Mutational analysis of a minibinder against an Imm30 family immunity protein

The starting design is a 64-residue minibinder that lays two helices and a trailing loop across a mostly helical face of its target, an Imm30 family immunity protein from an unclassified Thermoactinomyces. All structures and changes in binding described here are computed, and none has been checked by experiment.

Target sequence: MMNMSVLKKRSISLEMKNLGKKPSEICIWYLEDSTEEHEVMWRLLHFLEHVDPVNQILVKSIEKMVPKSKEWVMIFIRRILNTPVARMNFKRNYERADRKTKVIIRLLLQEIGESNSKFKGNIDFILS

Starting binder sequence: MTEEERLEILKEAMDLLIGLMHAMQDGDKKAAKKLAKQGEEFFKRIEPYLEELGFEDPKNYPYQ

Here is the predicted structure of the unmutated complex.
Amino acid sequence: MMNMSVLKKRSISLEMKNLGKKPSEICIWYLEDSTEEHEVMWRLLHFLEHVDPVNQILVKSIEKMVPKSKEWVMIFIRRILNTPVARMNFKRNYERADRKTKVIIRLLLQEIGESNSKFKGNIDFILS
Amino acid sequence: MTEEERLEILKEAMDLLIGLMHAMQDGDKKAAKKLAKQGEEFFKRIEPYLEELGFEDPKNYPYQ
Repeated sequence: MMNMSVLKKRSISLEMKNLGKKPSEICIWYLEDSTEEHEVMWRLLHFLEHVDPVNQILVKSIEKMVPKSKEWVMIFIRRILNTPVARMNFKRNYERADRKTKVIIRLLLQEIGESNSKFKGNIDFILS
Repeated sequence: MTEEERLEILKEAMDLLIGLMHAMQDGDKKAAKKLAKQGEEFFKRIEPYLEELGFEDPKNYPYQ
């Protein structure tokens, strides 16, 4: 039976691969001594994804998170883009958002598409 | 649970997540540790509601 530390590291590594992050970026994320704080943060993110699949709270909160936590928001959006139901719901909330929020989301999506082309089709879907 | 109770849980979770992201980005280890403890307490409080919320926790993680 694997201990909790090994299972946590495997879960985080798998999530980084699904987000298109390189191995060196994964090492940066795991070298910090704040592993318990990162675990709680990932647990909160996972909880919100399961409980709020329409990402209503995320879209309403995005102005508070950017620019300070832009990289975390990009991770959140990449996870949404990887899930068909979540991306459909995100598109709906994006379309209902106010102008300032729409501009922020569009810039973030453009940056994601430039950094990893695998997301371009899903980004085009959101912006169509 | 009521829709109002559900929304309050989501708002608390998002506020904790935002706070934790900010503390980590700022390198504020004291704030990050405080917020992580609040996150653990949050999950303990909502544990009875997790099935109703549709969230299945990993069986391999202990909950306090």

The binder's first helix runs along a hydrophobic strip that includes target Met41, Leu44, Leu48 and Met65, while its second covers target Val40 and Phe47. At the margins, binder Asp26 and Asp57 form salt bridges with target Lys68 and Arg43, respectively. Each round mutates the template, meaning the best design so far, and is judged against it.

1. The binder receives aspartate in place of His22, methionine in place of Glu40 and leucine in place of Tyr61. In the template, His22 (first helix) touches target Lys68, Glu40 (second helix) touches target Val40, and Tyr61 (loop) grazes target Lys8 and Glu39. Predicted binding is about the same, and the template stays. The new helix residues keep those contacts, Asp22 adding a hydrogen bond to target Ser69 and Met40 reaching target Glu36, without evident net benefit. Leu61 has no lasting partner.

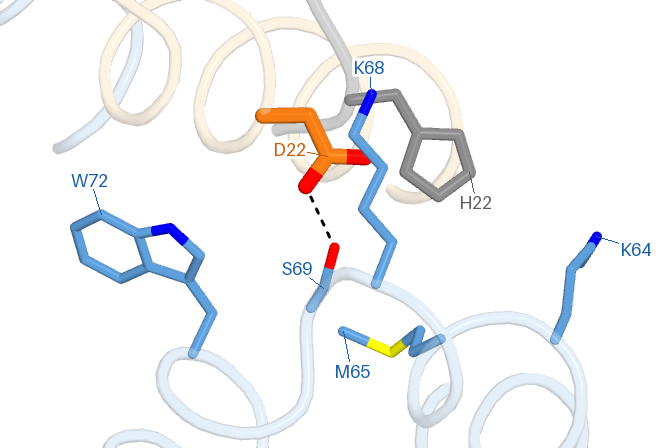
Aspartate (orange) in place of binder His22 (gray), with target Lys64, Met65, Lys68, Ser69 and Trp72 in blue. Each close-up shows one of several predicted models, with close polar atoms joined by dashes; only those that persist from model to model count as bonds in the text.

2. The mutation is tryptophan in place of Leu17, a first-helix residue seated among target Met41, Leu44, Leu45, Leu48 and Phe76. Predicted affinity is essentially unchanged, so leucine remains. Tryptophan keeps these neighbours and adds target Trp72, suggesting that the pocket accommodates a larger hydrophobic group without rewarding it.

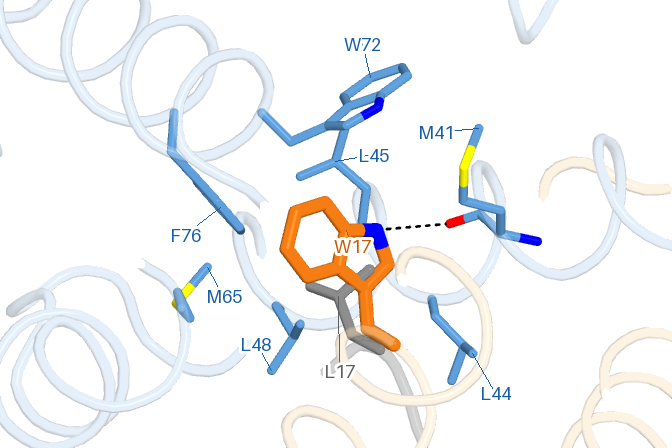
Tryptophan in place of binder Leu17, with target Met41, Leu44, Leu48, Trp72 and Phe76.

3. Serine goes in place of Ala13, where the first helix meets target Phe47 and Leu48. Predicted binding holds level, and the mutation is not adopted. Serine touches the same residues, probably because it is nearly as small as alanine. Elsewhere, binder Lys59 approaches the similarly charged target Arg43.

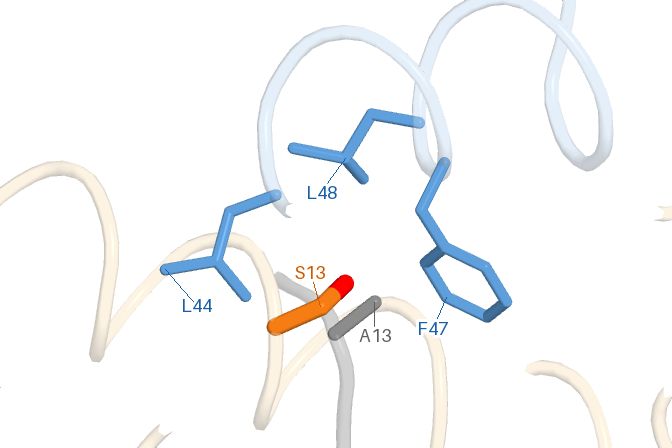
Serine in place of binder Ala13, with target Leu44, Phe47 and Leu48.

4. This round puts glutamate in place of Asp15, a first-helix residue that only brushes target Lys64. There is no appreciable change in predicted affinity, and the template stands. The longer acid makes no consistent target contact, as might be expected of a peripheral position.

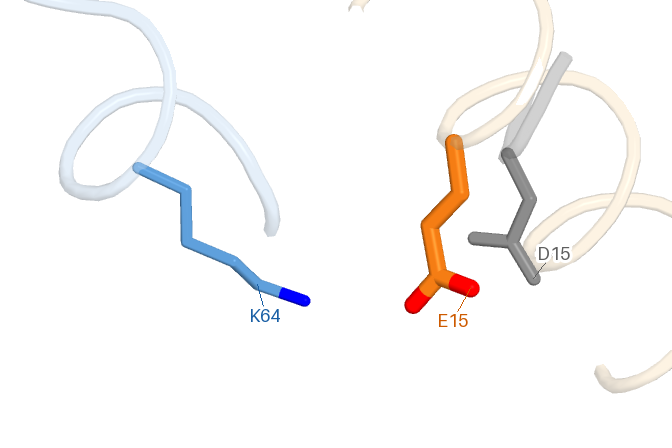
Glutamate in place of binder Asp15, with target Lys64.

5. Histidine in place of Ala13, tyrosine in place of Leu16 and arginine in place of Pro62 enter together. On the first helix, Ala13 lies against target Phe47 and Leu48, and Leu16 against target Leu44; the loop proline has no regular partner. Predicted binding is far weaker, and the set is discarded. No reliable docking arrangement emerges. Crowding by the new rings is plausible, although the effects cannot be separated.

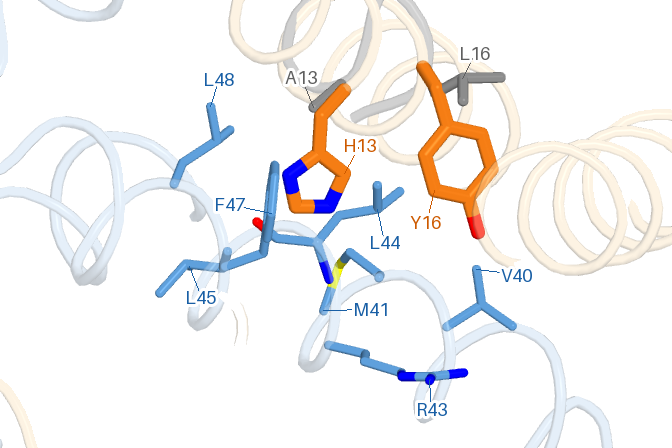
Histidine in place of binder Ala13 and tyrosine in place of Leu16, overlaid on the template's pose near target Leu44, Phe47 and Leu48.

6. The variant has glutamate in place of Leu17, proline in place of Ala36 and phenylalanine in place of Leu53. Leu17 occupies the pocket around target Leu44 and Leu48; on the second helix, Ala36 meets target Glu37 and Val40, and Leu53 meets target Phe47 and Val51. Predicted affinity decreases, so the template is retained. The binder docks differently, with Glu17 hydrogen-bonded to target Ser24, Pro36 beside target Glu15 and Met16, and Phe53 against target Ile26, Trp29 and Tyr30. The cost of burying a charge, or of proline within a helix, may disfavour the original arrangement.

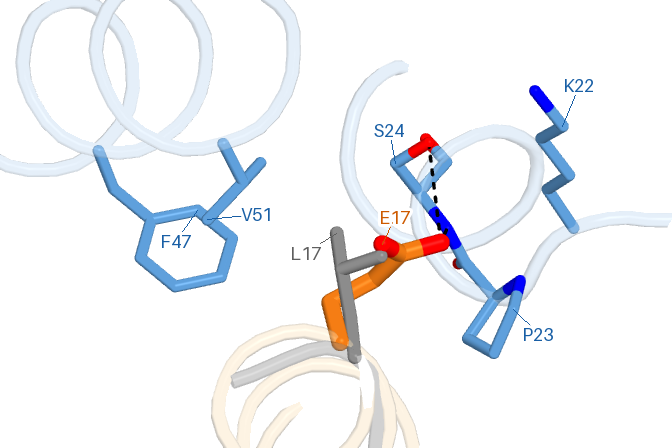
Glutamate in place of binder Leu17, with the template overlaid on the new pose near target Pro23, Ser24 and Val51.

7. Aspartate is introduced in place of Phe43, whose ring extends from the second helix onto target Arg43, Leu44 and Phe47. Predicted affinity decreases sharply, and phenylalanine stays. The variant cannot be placed on the target with confidence. A short acid probably cannot replace the ring's nonpolar packing, even with an arginine nearby.

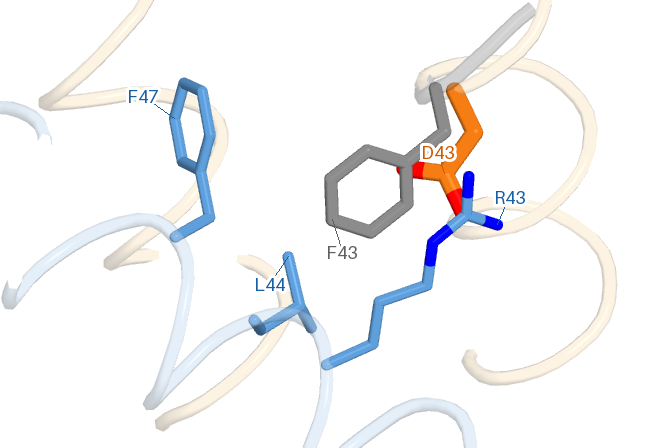
Aspartate in place of binder Phe43, overlaid on the template's pose beside target Arg43, Leu44 and Phe47.

8. The sole mutation is tyrosine in place of Ala13, the first-helix neighbour of target Phe47 and Leu48. Predicted binding is much weaker, and alanine is kept. No dependable complex is obtained. Since serine is tolerated here, the likely limit is space, which could also account for round 5.

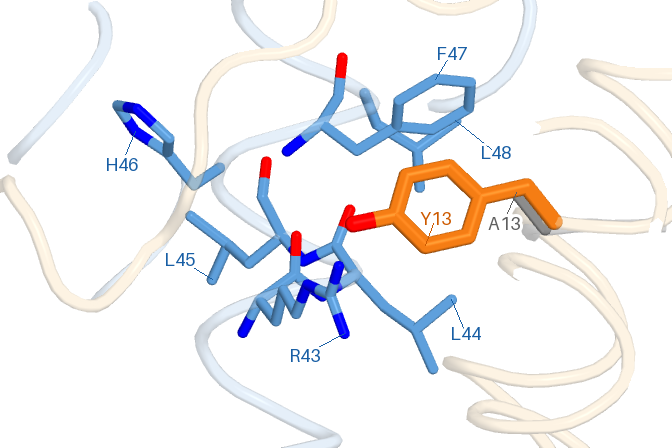
Tyrosine in place of binder Ala13, overlaid on the template's pose near target Leu44, Phe47 and Leu48.

9. The first helix takes serine in place of Met14, phenylalanine in place of Leu16 and lysine in place of Met21. Met14 contacts target Leu48, Ile57, Leu58 and Ser61; Leu16 contacts target Leu44; and Met21 contacts target Met65, Ser69 and Trp72. A large decrease in predicted affinity leaves the template as it was. The variant's position on the target is uncertain. Lost hydrophobic packing, added bulk and a charge near nonpolar groups could each contribute.

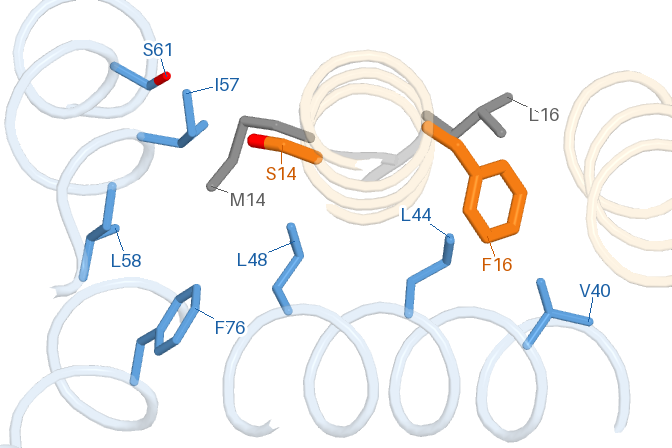
Serine in place of binder Met14 and phenylalanine in place of Leu16, overlaid on the template's pose near target Leu44, Leu48, Ile57 and Ser61.

10. Isoleucine is tried in place of Leu53, which rests on target Phe47 and Val51 at the end of the second helix. Predicted binding is stronger, and this variant becomes the template. Ile53 touches only target Val51, and binder Leu17 loses contact with target Phe76, so the contacts do not explain the gain.

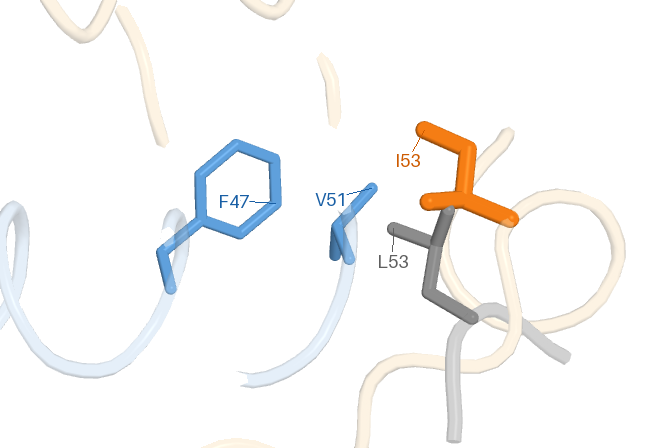
Isoleucine in place of binder Leu53, with target Phe47 and Val51.

11. This round combines phenylalanine in place of Leu10, leucine in place of Met14 and tyrosine in place of Ile18, all on the first helix. Leu10 touches target Val51 and Asp52; Met14 touches target Leu48, Ile57, Leu58 and Ser61; and Ile18 touches target Met65. Predicted binding is weaker, and none is carried forward. The binder shifts: Phe10 adds target Leu48 and Ile57, Leu14 moves toward target Met65, Trp72 and Phe76, and Tyr18 meets target Trp72. Binder Glu3 gains a salt bridge to target Lys60, but binder Arg6 loses its hydrogen bond to the backbone of target Val51. The larger rings may displace the helix from a better fit.

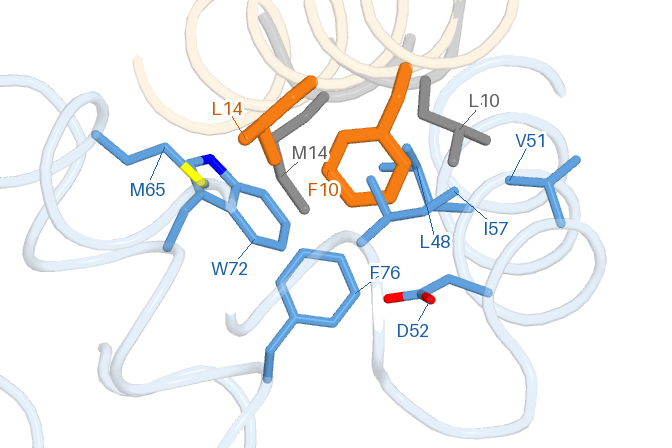
Phenylalanine in place of binder Leu10 and leucine in place of Met14, with the template overlaid on the new pose near target Leu48, Val51, Ile57 and Met65.

12. The mutation is serine in place of Gln25, which leans on target Trp72 near the end of the first helix. Predicted affinity increases, and Ser25 joins Ile53 in the template. Serine lies against target Lys68 and hydrogen-bonds to its backbone. The backbone of binder Met21 gains a hydrogen bond to target Ser69, and binder Met14 and Ile18 reach target Met65 and Lys64, respectively, although binder Leu10 leaves target Asp52. The shorter polar side chain may let this end of the helix settle closer.

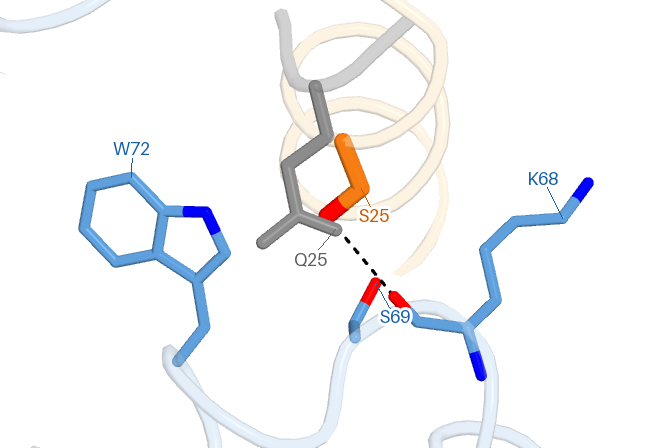
Serine in place of binder Gln25, with target Lys68, Ser69 and Trp72.

13. The loop receives serine in place of Pro62, which in the current template touches target Ser11, Ile12 and Trp42. Predicted binding is comparable, and proline remains. Serine makes no persistent contact, implying that the proline's packing contributes little.

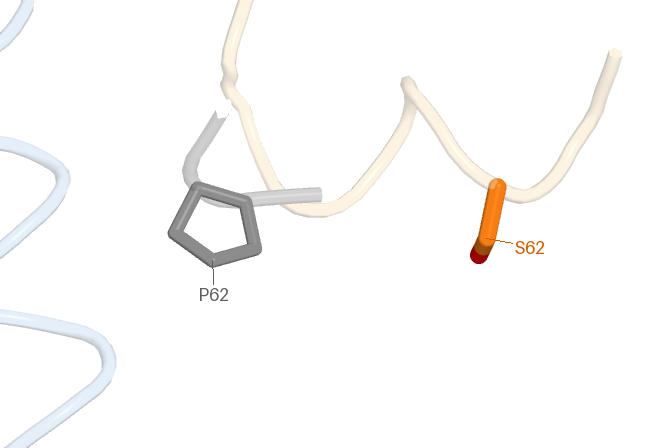
Serine in place of binder Pro62, with the template overlaid on the new pose and no target residue close enough to draw.

14. Asparagine in place of Lys33 accompanies lysine in place of Phe43 and arginine in place of Lys59. On the second helix, Lys33 forms a salt bridge with target Glu37, and Phe43 covers target Arg43, Leu44 and Phe47; Lys59, in the loop, has no stable contact. Predicted binding is far weaker, and the template is kept. The binder shifts, Asn33 only skims target Glu37, Lys43 retains only target Arg43, and Arg59 stays unengaged. Binder Leu16 also loses target Leu44. Removal of the ring is a likely cause, given round 7, but the lost salt bridge may matter too.

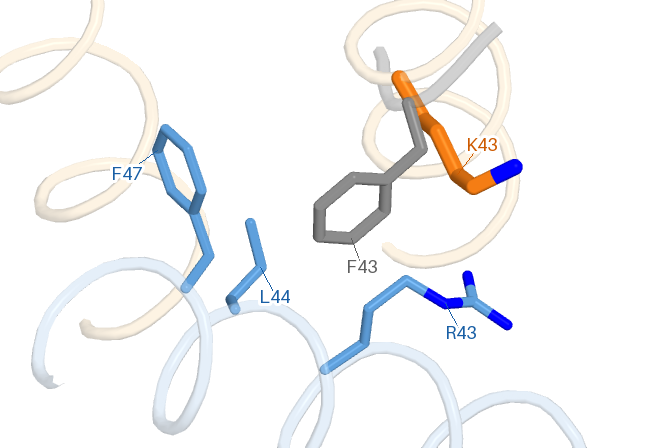
Lysine in place of binder Phe43, with target Arg43, Leu44 and Phe47.

15. Proline goes in place of Lys59, a loop residue without a regular target partner. Predicted affinity scarcely moves, and the template stands. Proline likewise stays clear of the target, and the loop appears to tolerate its rigidity.

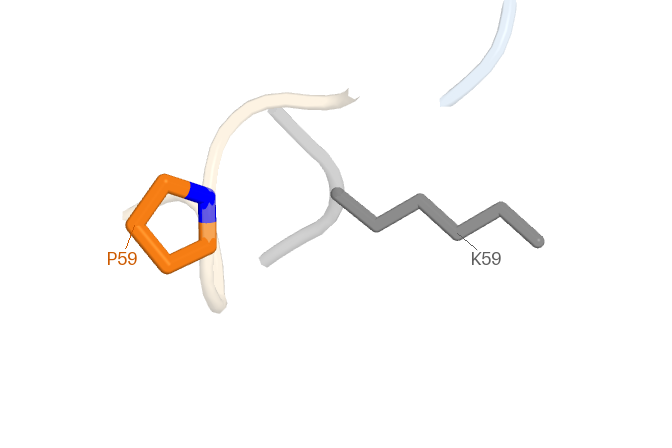
Proline in place of binder Lys59, with the template overlaid on the new pose and no target residue near enough to show.

16. The binder takes alanine in place of Met21, leucine in place of Met24 and tryptophan in place of Phe55. On the first helix, Met21 touches target Met65 and Trp72 and makes a backbone hydrogen bond to target Ser69, while Met24 touches target Glu37, His38, Met41 and Trp72. In the loop, Phe55 lies on target His46, Phe47 and His50. Predicted affinity increases, and all three mutations enter the template. Ala21 trades target Met65 for Met41 and keeps the hydrogen bond, Leu24 gives up only target Glu37, and Trp55 keeps the old ring's partners. Target Met65 now meets binder Leu17 instead of Met14, and binder Ile53 loses its contacts with target His50. Closer seating of shorter side chains or broader coverage by tryptophan may help, but no mutation can be credited alone.

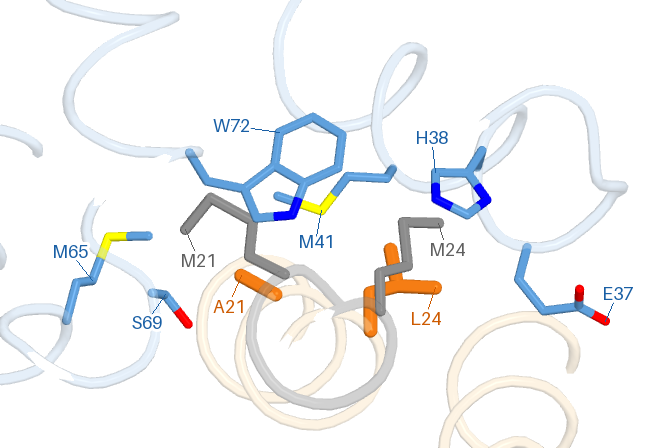
Alanine in place of binder Met21 and leucine in place of Met24, with target His38, Met41, Met65, Ser69 and Trp72.

The best design overall comes from round 16 and differs from the start by carrying Ala21, Leu24, Ser25, Ile53 and Trp55. Its predicted binding is far stronger than that of the starting design, and its interface is modelled with confidence.

Final binder sequence: MTEEERLEILKEAMDLLIGLAHALSDGDKKAAKKLAKQGEEFFKRIEPYLEEIGWEDPKNYPYQ

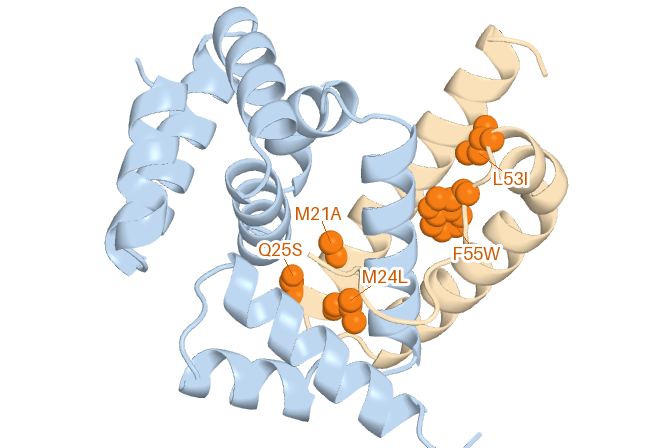
The whole final complex, with the target pale blue, the binder pale orange and side chains that differ from the start as orange spheres.

Against this target, the predictions favour a closely fitted hydrophobic centre. Binder Leu10, Met14, Leu16, Leu17 and Leu20 cover the strip around target Met41, Leu44, Leu48 and Ile57, with either leucine or tryptophan acceptable at position 17. The clearest preferences are a small residue at binder position 13, facing target Phe47 and Leu48, and phenylalanine rather than a charged residue at binder position 43, over target Leu44 and Phe47.

Toward the edges, the predictions favour serine at binder position 25, beside the backbone of target Lys68, and isoleucine at position 53. Binder Ala21, Leu24 and Trp55 are favoured as a set. The salt bridges from binder Asp26 and Asp57 persist, though their contribution is untested, while binder positions 15, 59 and 62 appear indifferent to the single mutations tried.

The predictions argue most directly against bulk at binder position 13 and charge at position 43. From combined mutations only, they also caution against charge at binder positions 17 and 21, a small polar residue at 14, proline within the second helix, and aromatic rings at 10, 16 and 18. Extra contacts alone do not ensure stronger predicted binding; each side chain appears to need the size and polarity that suit the surface it faces.